Editing a minibinder against a Pseudomonas DUF1934 protein

The surface this binder covers is a patch of strands and loops on a DUF1934 domain-containing protein from Pseudomonas, where leucine, phenylalanine and methionine side chains lie among charged ones. All structures and binding outcomes here are computed predictions, and none comes from an assay.

Target sequence: MRAHEACDGLKDKKTFIATKNGSPLFETDLITVDNQSTYIIIEGSYRLGFREGQSIRLVIDRSTPDGEQTFVPNQRLREVFYLSMAGKHYAKAGTFNSTLDNINLKYRLNFKLTFNTHAEDIEVDLVIP

Starting binder, a helical protein of 79 residues: MEKLTPEKLRALRKLMKKLKPEDRKIGNEEYLKKLPAEKVIEFVKVLFDVDDEEAREMYKENPEYVISAISLAMRRAAQ

Computed backbone of the complex, before any changes:
Amino acid sequence: MRAHEACDGLKDKKTFIATKNGSPLFETDLITVDNQSTYIIIEGSYRLGFREGQSIRLVIDRSTPDGEQTFVPNQRLREVFYLSMAGKHYAKAGTFNSTLDNINLKYRLNFKLTFNTHAEDIEVDLVIP
Amino acid sequence: MEKLTPEKLRALRKLMKKLKPEDRKIGNEEYLKKLPAEKVIEFVKVLFDVDDEEAREMYKENPEYVISAISLAMRRAAQ
């Protein structure tokens, strides 16, 4: 019984885990979800308000089919950018896997994308329960 | 301190109330880019907890980072 209660508590947490070129980049529970009519905008932010701050924002169409797909800018997963002291960098290529429950507003998304800045591969695994 | 504190969010909301009302544009980077630099500097000082001189240097060094960080912080403050 006590173990069941702890597990239930973990099910309700938003998670956002980012790696860069196979190494940890950041992990955060500071996640903003903007539920618009045709799009979902999700941002994970780490150390916002510090020079070392980082964030990743994505925009995904609600109509995106579940499952793995190729990332094509301005389609389905429409844009992803990485923000750091080095600037703001948009994803160019890669793949993603998403499951969008538009009725309950619950989302799972995992992507691996290549960005403009010198073959940087950023992977994100996020859950909006 | 690794998170945006409640005190900082309140200070940001006070600065936001001094801007023209724009319900759909809160945290909009396009809007922020149109502000006089002096207004942007006010946000930088609050968000990054730096003095006027350092805020101006940060904005000069990387205006895109500064604007994007302020945009995200304003959206957080508006929630």

Each mutant is made from the best design so far, the incumbent, and compared with it. Edits always refer to the binder.

The first mutant combines Glu2Ile, Tyr65His and Ala73Lys. Glu2 rests on the target's Arg47, and Ala73 grazes its Leu48. Tyr65, in helix 5, hydrogen-bonds to the backbone of target Phe50 and lies against Leu83, Ser84 and Met85. The set is expected to weaken binding greatly, and no reliable binding mode emerges. Histidine, smaller and more polar than tyrosine, may cover that nonpolar patch poorly, although any of the edits could be responsible.

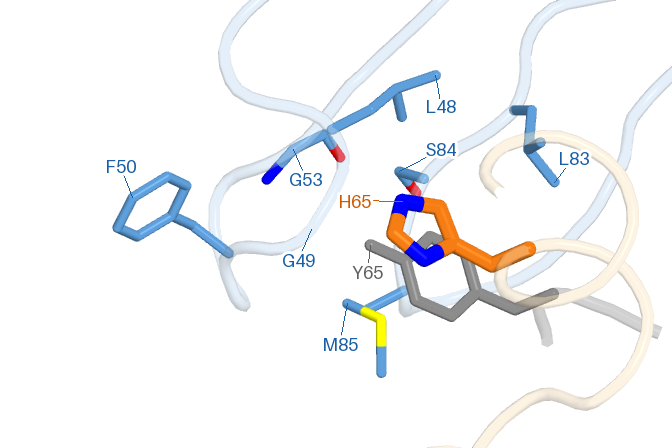
Tyr65His near target Phe50, Leu83 and Met85, with the old side chain gray, the new one orange and target residues blue. Here and below, any dashes link polar atoms that lie close in one sampled model; only those that persist from model to model count as bonds in the text.

Next come Leu47Tyr, Glu61Trp and Glu64Tyr. Leu47 sits against target Gly49, Glu61 forms a salt bridge with target Arg51 and touches Met85, and Glu64 leans on target Lys88. The edits appear highly detrimental to predicted binding, and the binder cannot be placed with confidence. Bulky rings may crowd the interface while removing negative charge near basic target residues.

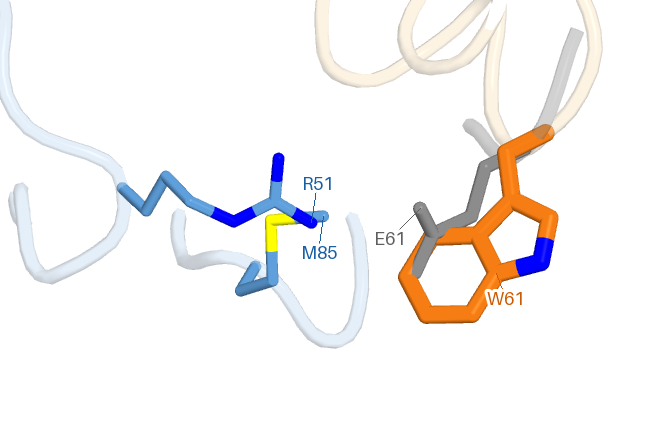
Glu61Trp near target Arg51 and Met85, with the mutant overlaid on the earlier pose.

Glu61Gln, Leu72Val and Ala73Gln alter the partner of target Arg51, a leucine lying on target Glu43 and Leu48, and the alanine beside that same Leu48. This variant's modelled grip is looser than before. Gln61 trades the salt bridge for a hydrogen bond to the backbone of target Met85, Val72 keeps only Leu48, and Gln73 still just grazes it. Binder Met1 gains target Leu30, while binder Leu47 leaves Gly49. Valine may be too short to span the strands.

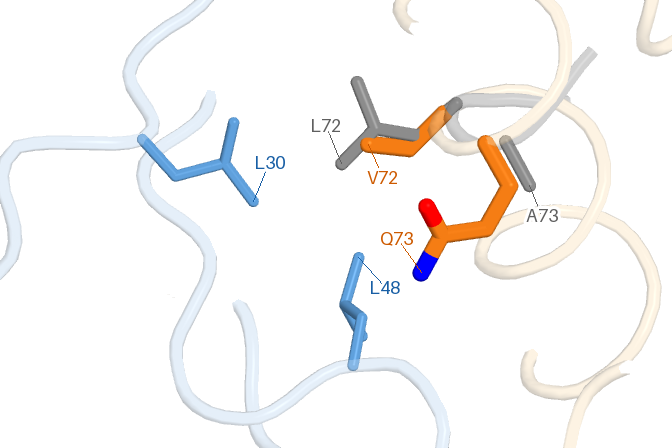
Leu72Val and Ala73Gln near target Leu30 and Leu48, with the old binder overlaid on the new pose.

Leu47Asn, Glu64Asp and Tyr65Trp change residues touching target Gly49, Lys88 and the Leu83 to Met85 stretch, respectively. The predicted effect on affinity is strongly detrimental, with no dependable pose. Tryptophan may be too large for its site, or asparagine a poor substitute for nonpolar packing.

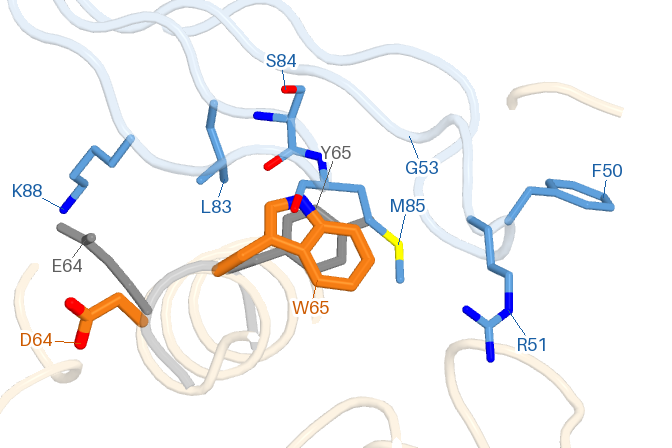
Tyr65Trp and Glu64Asp near target Phe50, Leu83, Met85 and Lys88.

Consider Lys3Arg, Leu47Trp and Glu64Tyr. Lys3 has no lasting target contact, while the others meet target Gly49 and Lys88. Computed affinity is sharply lowered, and the placement is uncertain. Leucine against glycine means a close approach to the target's backbone, which may leave no room for a ring, though Glu64Tyr is an equally plausible cause.

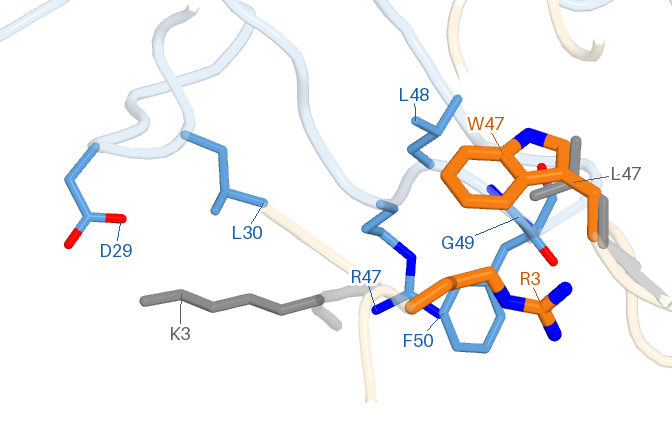
Lys3Arg and Leu47Trp near target Asp29, Leu48 and Gly49, with the mutant overlaid on the earlier pose.

Phe48Met, Glu61Lys and Arg75Ala replace a ring lying on target Gly49 and Phe50, the acid paired with target Arg51, and an arginine that brushes target Thr32. Together they give a severely compromised predicted affinity and no trustworthy complex. Losing the flat ring could hurt, as could putting a positive charge beside Arg51.

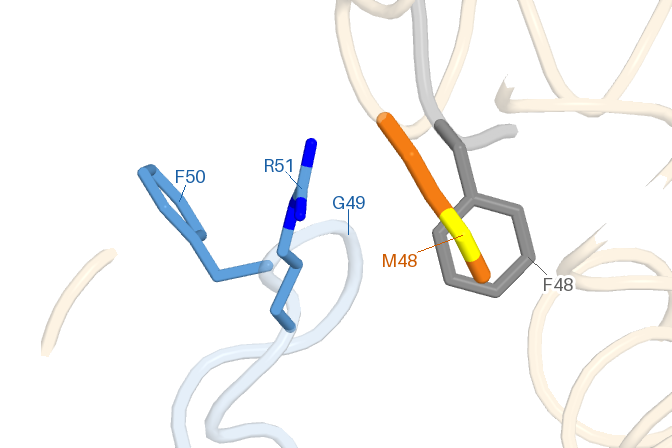
Phe48Met near target Gly49, Phe50 and Arg51.

Lys8Gln changes a residue without steady target contact, and Tyr65Arg removes the ring from target Leu83 and Met85. The pair is expected to weaken binding greatly, and the binder finds no convincing position. Arg65 is the likelier cause, since it brings charge to a nonpolar patch close to target Arg51.

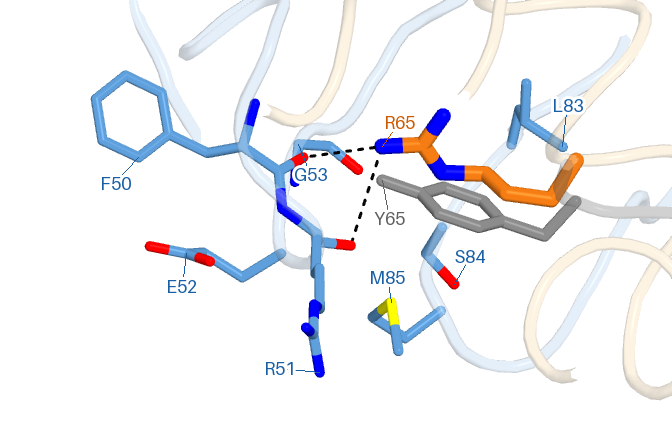
Tyr65Arg near target Phe50, Arg51, Leu83 and Met85.

Glu2Asn and Arg76Tyr edit the glutamate on target Arg47 and an arginine that only skims target Leu30. They appear beneficial to predicted binding, and this mutant becomes the incumbent. Asn2 now lies against target Leu30 and Leu48, Tyr76 settles on Leu30, and binder Ser68 gains a hydrogen bond to target Arg57. Uncharged side chains probably suit these leucines better.

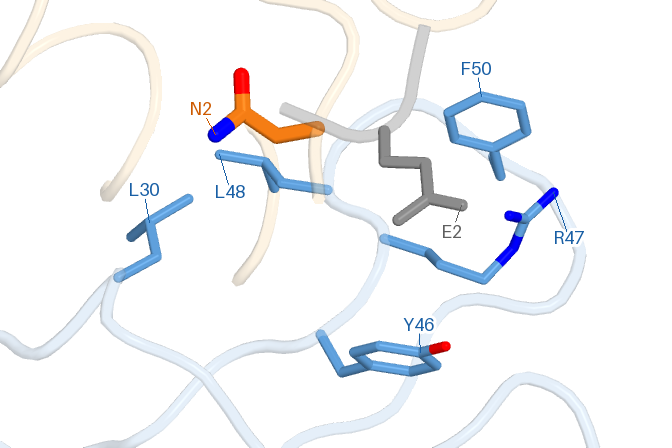
Glu2Asn near target Leu30, Arg47 and Leu48.

Asn62Tyr, Tyr65Phe and Leu72Gln follow. In the incumbent, Asn62 hydrogen-bonds to the backbone of target Ser84 and Met85. Tyr65 does so at target Phe50 and Gly53 while covering Leu83 to Met85, and Leu72 touches target Thr32 and Leu48. The variant's modelled grip is tighter, so all these edits are carried forward.

Tyr62 lies on target Met85, and Phe65 contacts Arg51, Gly53 and Leu83 to Met85, suggesting that the ring matters more than its hydroxyl. Gln72 packs against target Glu43 and Leu48 and hydrogen-bonds to Ser45 and Ser55. Target Lys88 swaps its salt bridge from binder Glu64 to Glu29, with Glu64 now bonding to its backbone. Binder Glu61 loses its bridge to Arg51, which therefore seems dispensable.

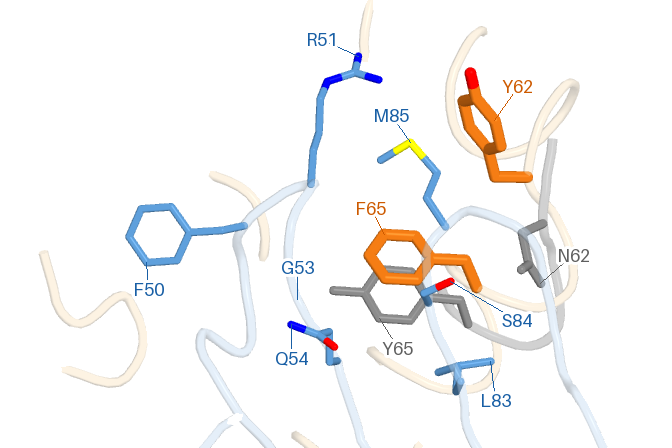
Tyr65Phe and Asn62Tyr near target Arg51, Gly53, Leu83 and Met85.

Thr5Ser, Ala69Ser and Tyr76Val change a residue with no steady contact, one grazing target Leu48, and the ring on target Leu30 and Thr32. The predicted effect on affinity is beneficial, making this the new incumbent. Val76 keeps Leu30, Ser69 brushes target Leu48 and Leu83, and Ser5 stays free. Binder Asn2 gains target Tyr46, while binder Lys3 and Leu4 lose Phe50 and Leu30. These shifts do not clearly explain the gain.

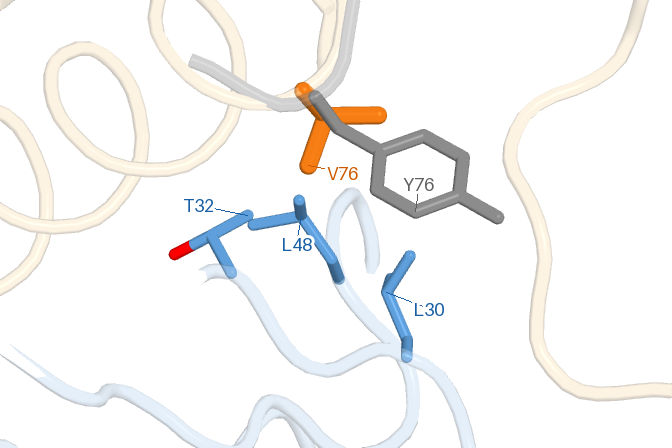
Tyr76Val near target Leu30, Thr32 and Leu48.

Consider Phe65Thr, Ala73Met and Gln79Leu. Phe65 spans target Arg51, Gly53 and Leu83 to Met85, whereas Ala73 skims target Leu48 and Gln79 skims Ile31 and Thr32. Computed affinity is greatly lowered. Thr65 retains only Leu83 and Met85, and binder Glu64 loses its hydrogen bond to target Lys88. Met73 adds packing on target Leu48 and Gly49, but this apparently cannot make up for the missing ring.

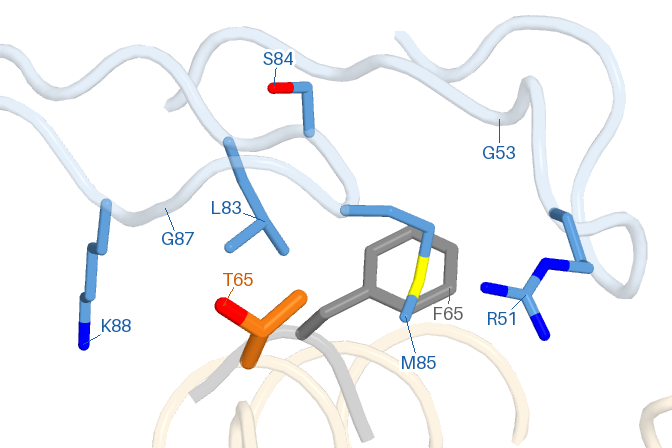
Phe65Thr near target Arg51, Gly53, Leu83 and Met85.

Ile26Leu, Gly27Ala and Tyr31Phe alter loop and helix 2 residues that make no steady target contact. Introduced together, they leave predicted affinity about the same. The replacements do not engage the target either, which probably explains the result, and the incumbent stays.

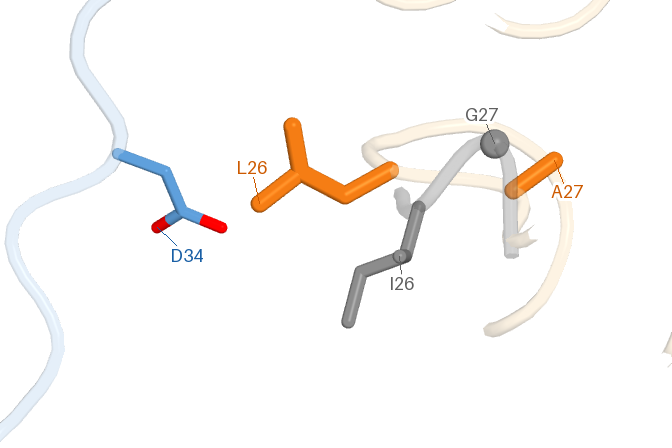
Gly27Ala and Ile26Leu, shown with target Asp34.

Leu4Ser and Phe65Met replace a leucine on target Leu48 and the ring reaching from target Arg51 to Met85. They are expected to weaken binding greatly. Ser4 loses contact, and Met65, like threonine, holds only Leu83 and Met85. Being nonpolar may not be enough at position 65, though the loss of Leu4 could also contribute.

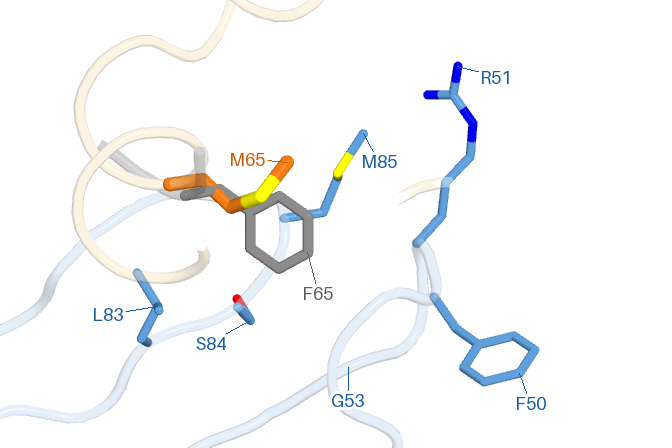
Phe65Met near target Arg51, Gly53, Leu83 and Met85.

Lys3Arg, Ile26Leu and Val44Ile all change residues without lasting target contacts. They appear inconsequential for predicted binding and are not kept. Only Arg3 reaches the target, forming a salt bridge with Asp29. An exposed ion pair competes with water and may add little.

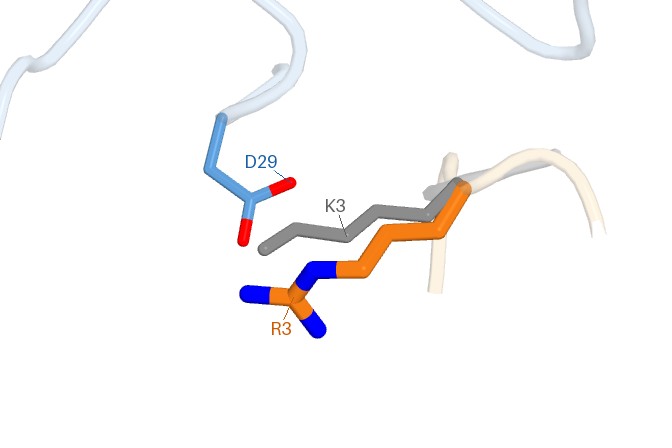
Lys3Arg beside target Asp29.

Gln72Glu, Arg75Leu and Gln79Ile come next. Gln72 hydrogen-bonds to target Ser45 and Ser55, Arg75 pairs with target Glu43 while lying near the like-charged Arg57, and Gln79 grazes target Ile31 and Thr32. The modelled grip is about as tight as before, so the incumbent remains. Glu72 bonds to Thr32 and keeps Leu48, but sits close to the negative Glu43. Leu75 gives up both attraction and repulsion, and Ile79 has no steady contact. Gains and losses may cancel.

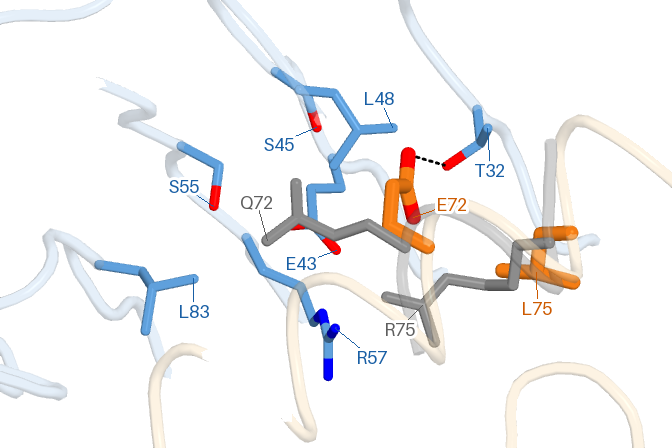
Gln72Glu and Arg75Leu near target Thr32, Glu43, Ser45, Ser55 and Arg57.

Glu64Asp, Gln72Met and Ala77Leu change the hydrogen-bonding partner of target Lys88, the partner of target Ser45 and Ser55, and a residue with no steady contact. Little effect on affinity is expected, and the edits are dropped. Asp64 still touches Lys88, without the bond, and Leu77 stays clear. Met72 spreads over target Leu30, Thr32, Glu43, Ser45 and Leu48, so broader packing may substitute for hydrogen bonds.

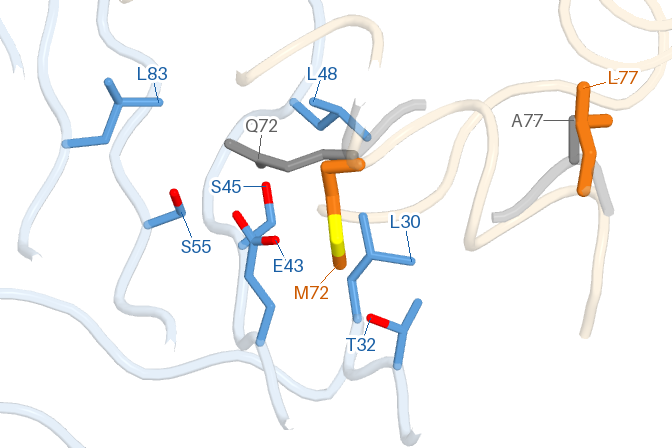
Gln72Met and Ala77Leu near target Leu30, Thr32, Glu43, Ser45 and Leu48.

Consider Lys3Arg with Ile26Leu alone, at positions where the incumbent has no steady contact. Computed affinity is neither clearly raised nor lowered, and the incumbent stands. Arg3 merely brushes target Asp29 this time, suggesting that their pairing is easily broken.

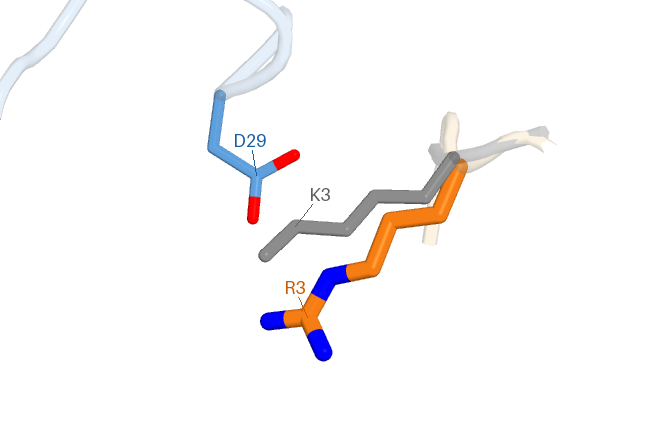
Lys3Arg shown with target Asp29.

Lys3Arg and Leu32Val again edit residues that do not hold the target. Predicted affinity is essentially conserved, and neither is kept. Val32 makes no steady contact, and Arg3 bridges to target Asp29 without evident benefit. Its repeated neutrality suggests that the earlier loss with Lys3Arg came from Leu47Trp, Glu64Tyr or both.

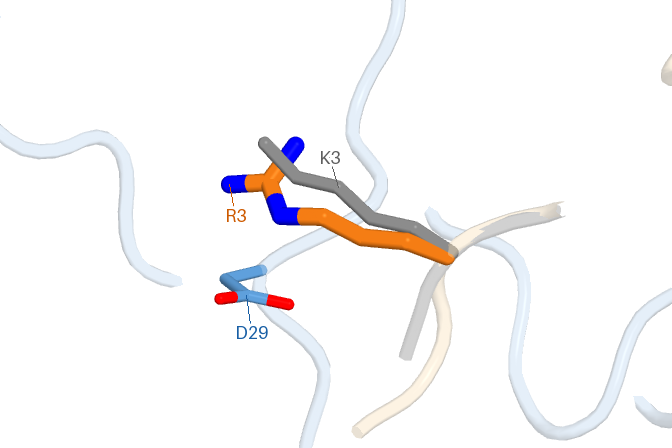
Lys3Arg next to target Asp29.

The best design overall carries Glu2Asn, Thr5Ser, Asn62Tyr, Tyr65Phe, Ala69Ser, Leu72Gln and Arg76Val. It is predicted to bind far better than the start, with a confidently modelled interface.

Final sequence: MNKLSPEKLRALRKLMKKLKPEDRKIGNEEYLKKLPAEKVIEFVKVLFDVDDEEAREMYKEYPEFVISSISQAMRVAAQ

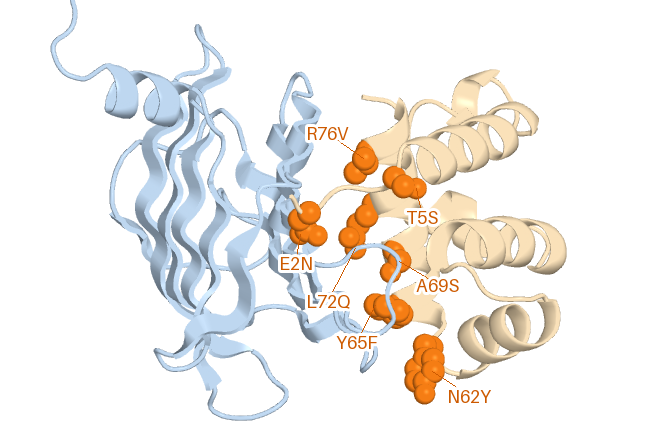
The final complex, with the target pale blue, the binder pale orange and side chains that differ from the start as orange spheres.

No edit was tested alone, so the lessons are inferences. Above all, the predictions favor a six-membered aromatic ring at binder position 65, between target Gly53 and Leu83 to Met85, with Tyr62 alongside on Met85. Every mutant with histidine, tryptophan, arginine, threonine or methionine at 65 fares much worse. They also favor keeping binder Leu47 and Phe48 against the target's Gly49 and Phe50 loop, Leu4 on target Leu48, and uncharged residues at 2 and 76, with Asn2 bonding to target Thr28 and Arg47 and Val76 on Leu30.

Position 72 seems to need reach across the strands: glutamine, glutamate and methionine all serve, while the valine mutant loses ground. Binder acids complement the basic edge, with Glu54 at target Arg51 and Glu29 and Glu64 at Lys88. The predictions discourage large rings at 47, 61 and 64 and positive charge near Arg51, and show little reward for an extra salt bridge to target Asp29 or for conservative edits away from the interface.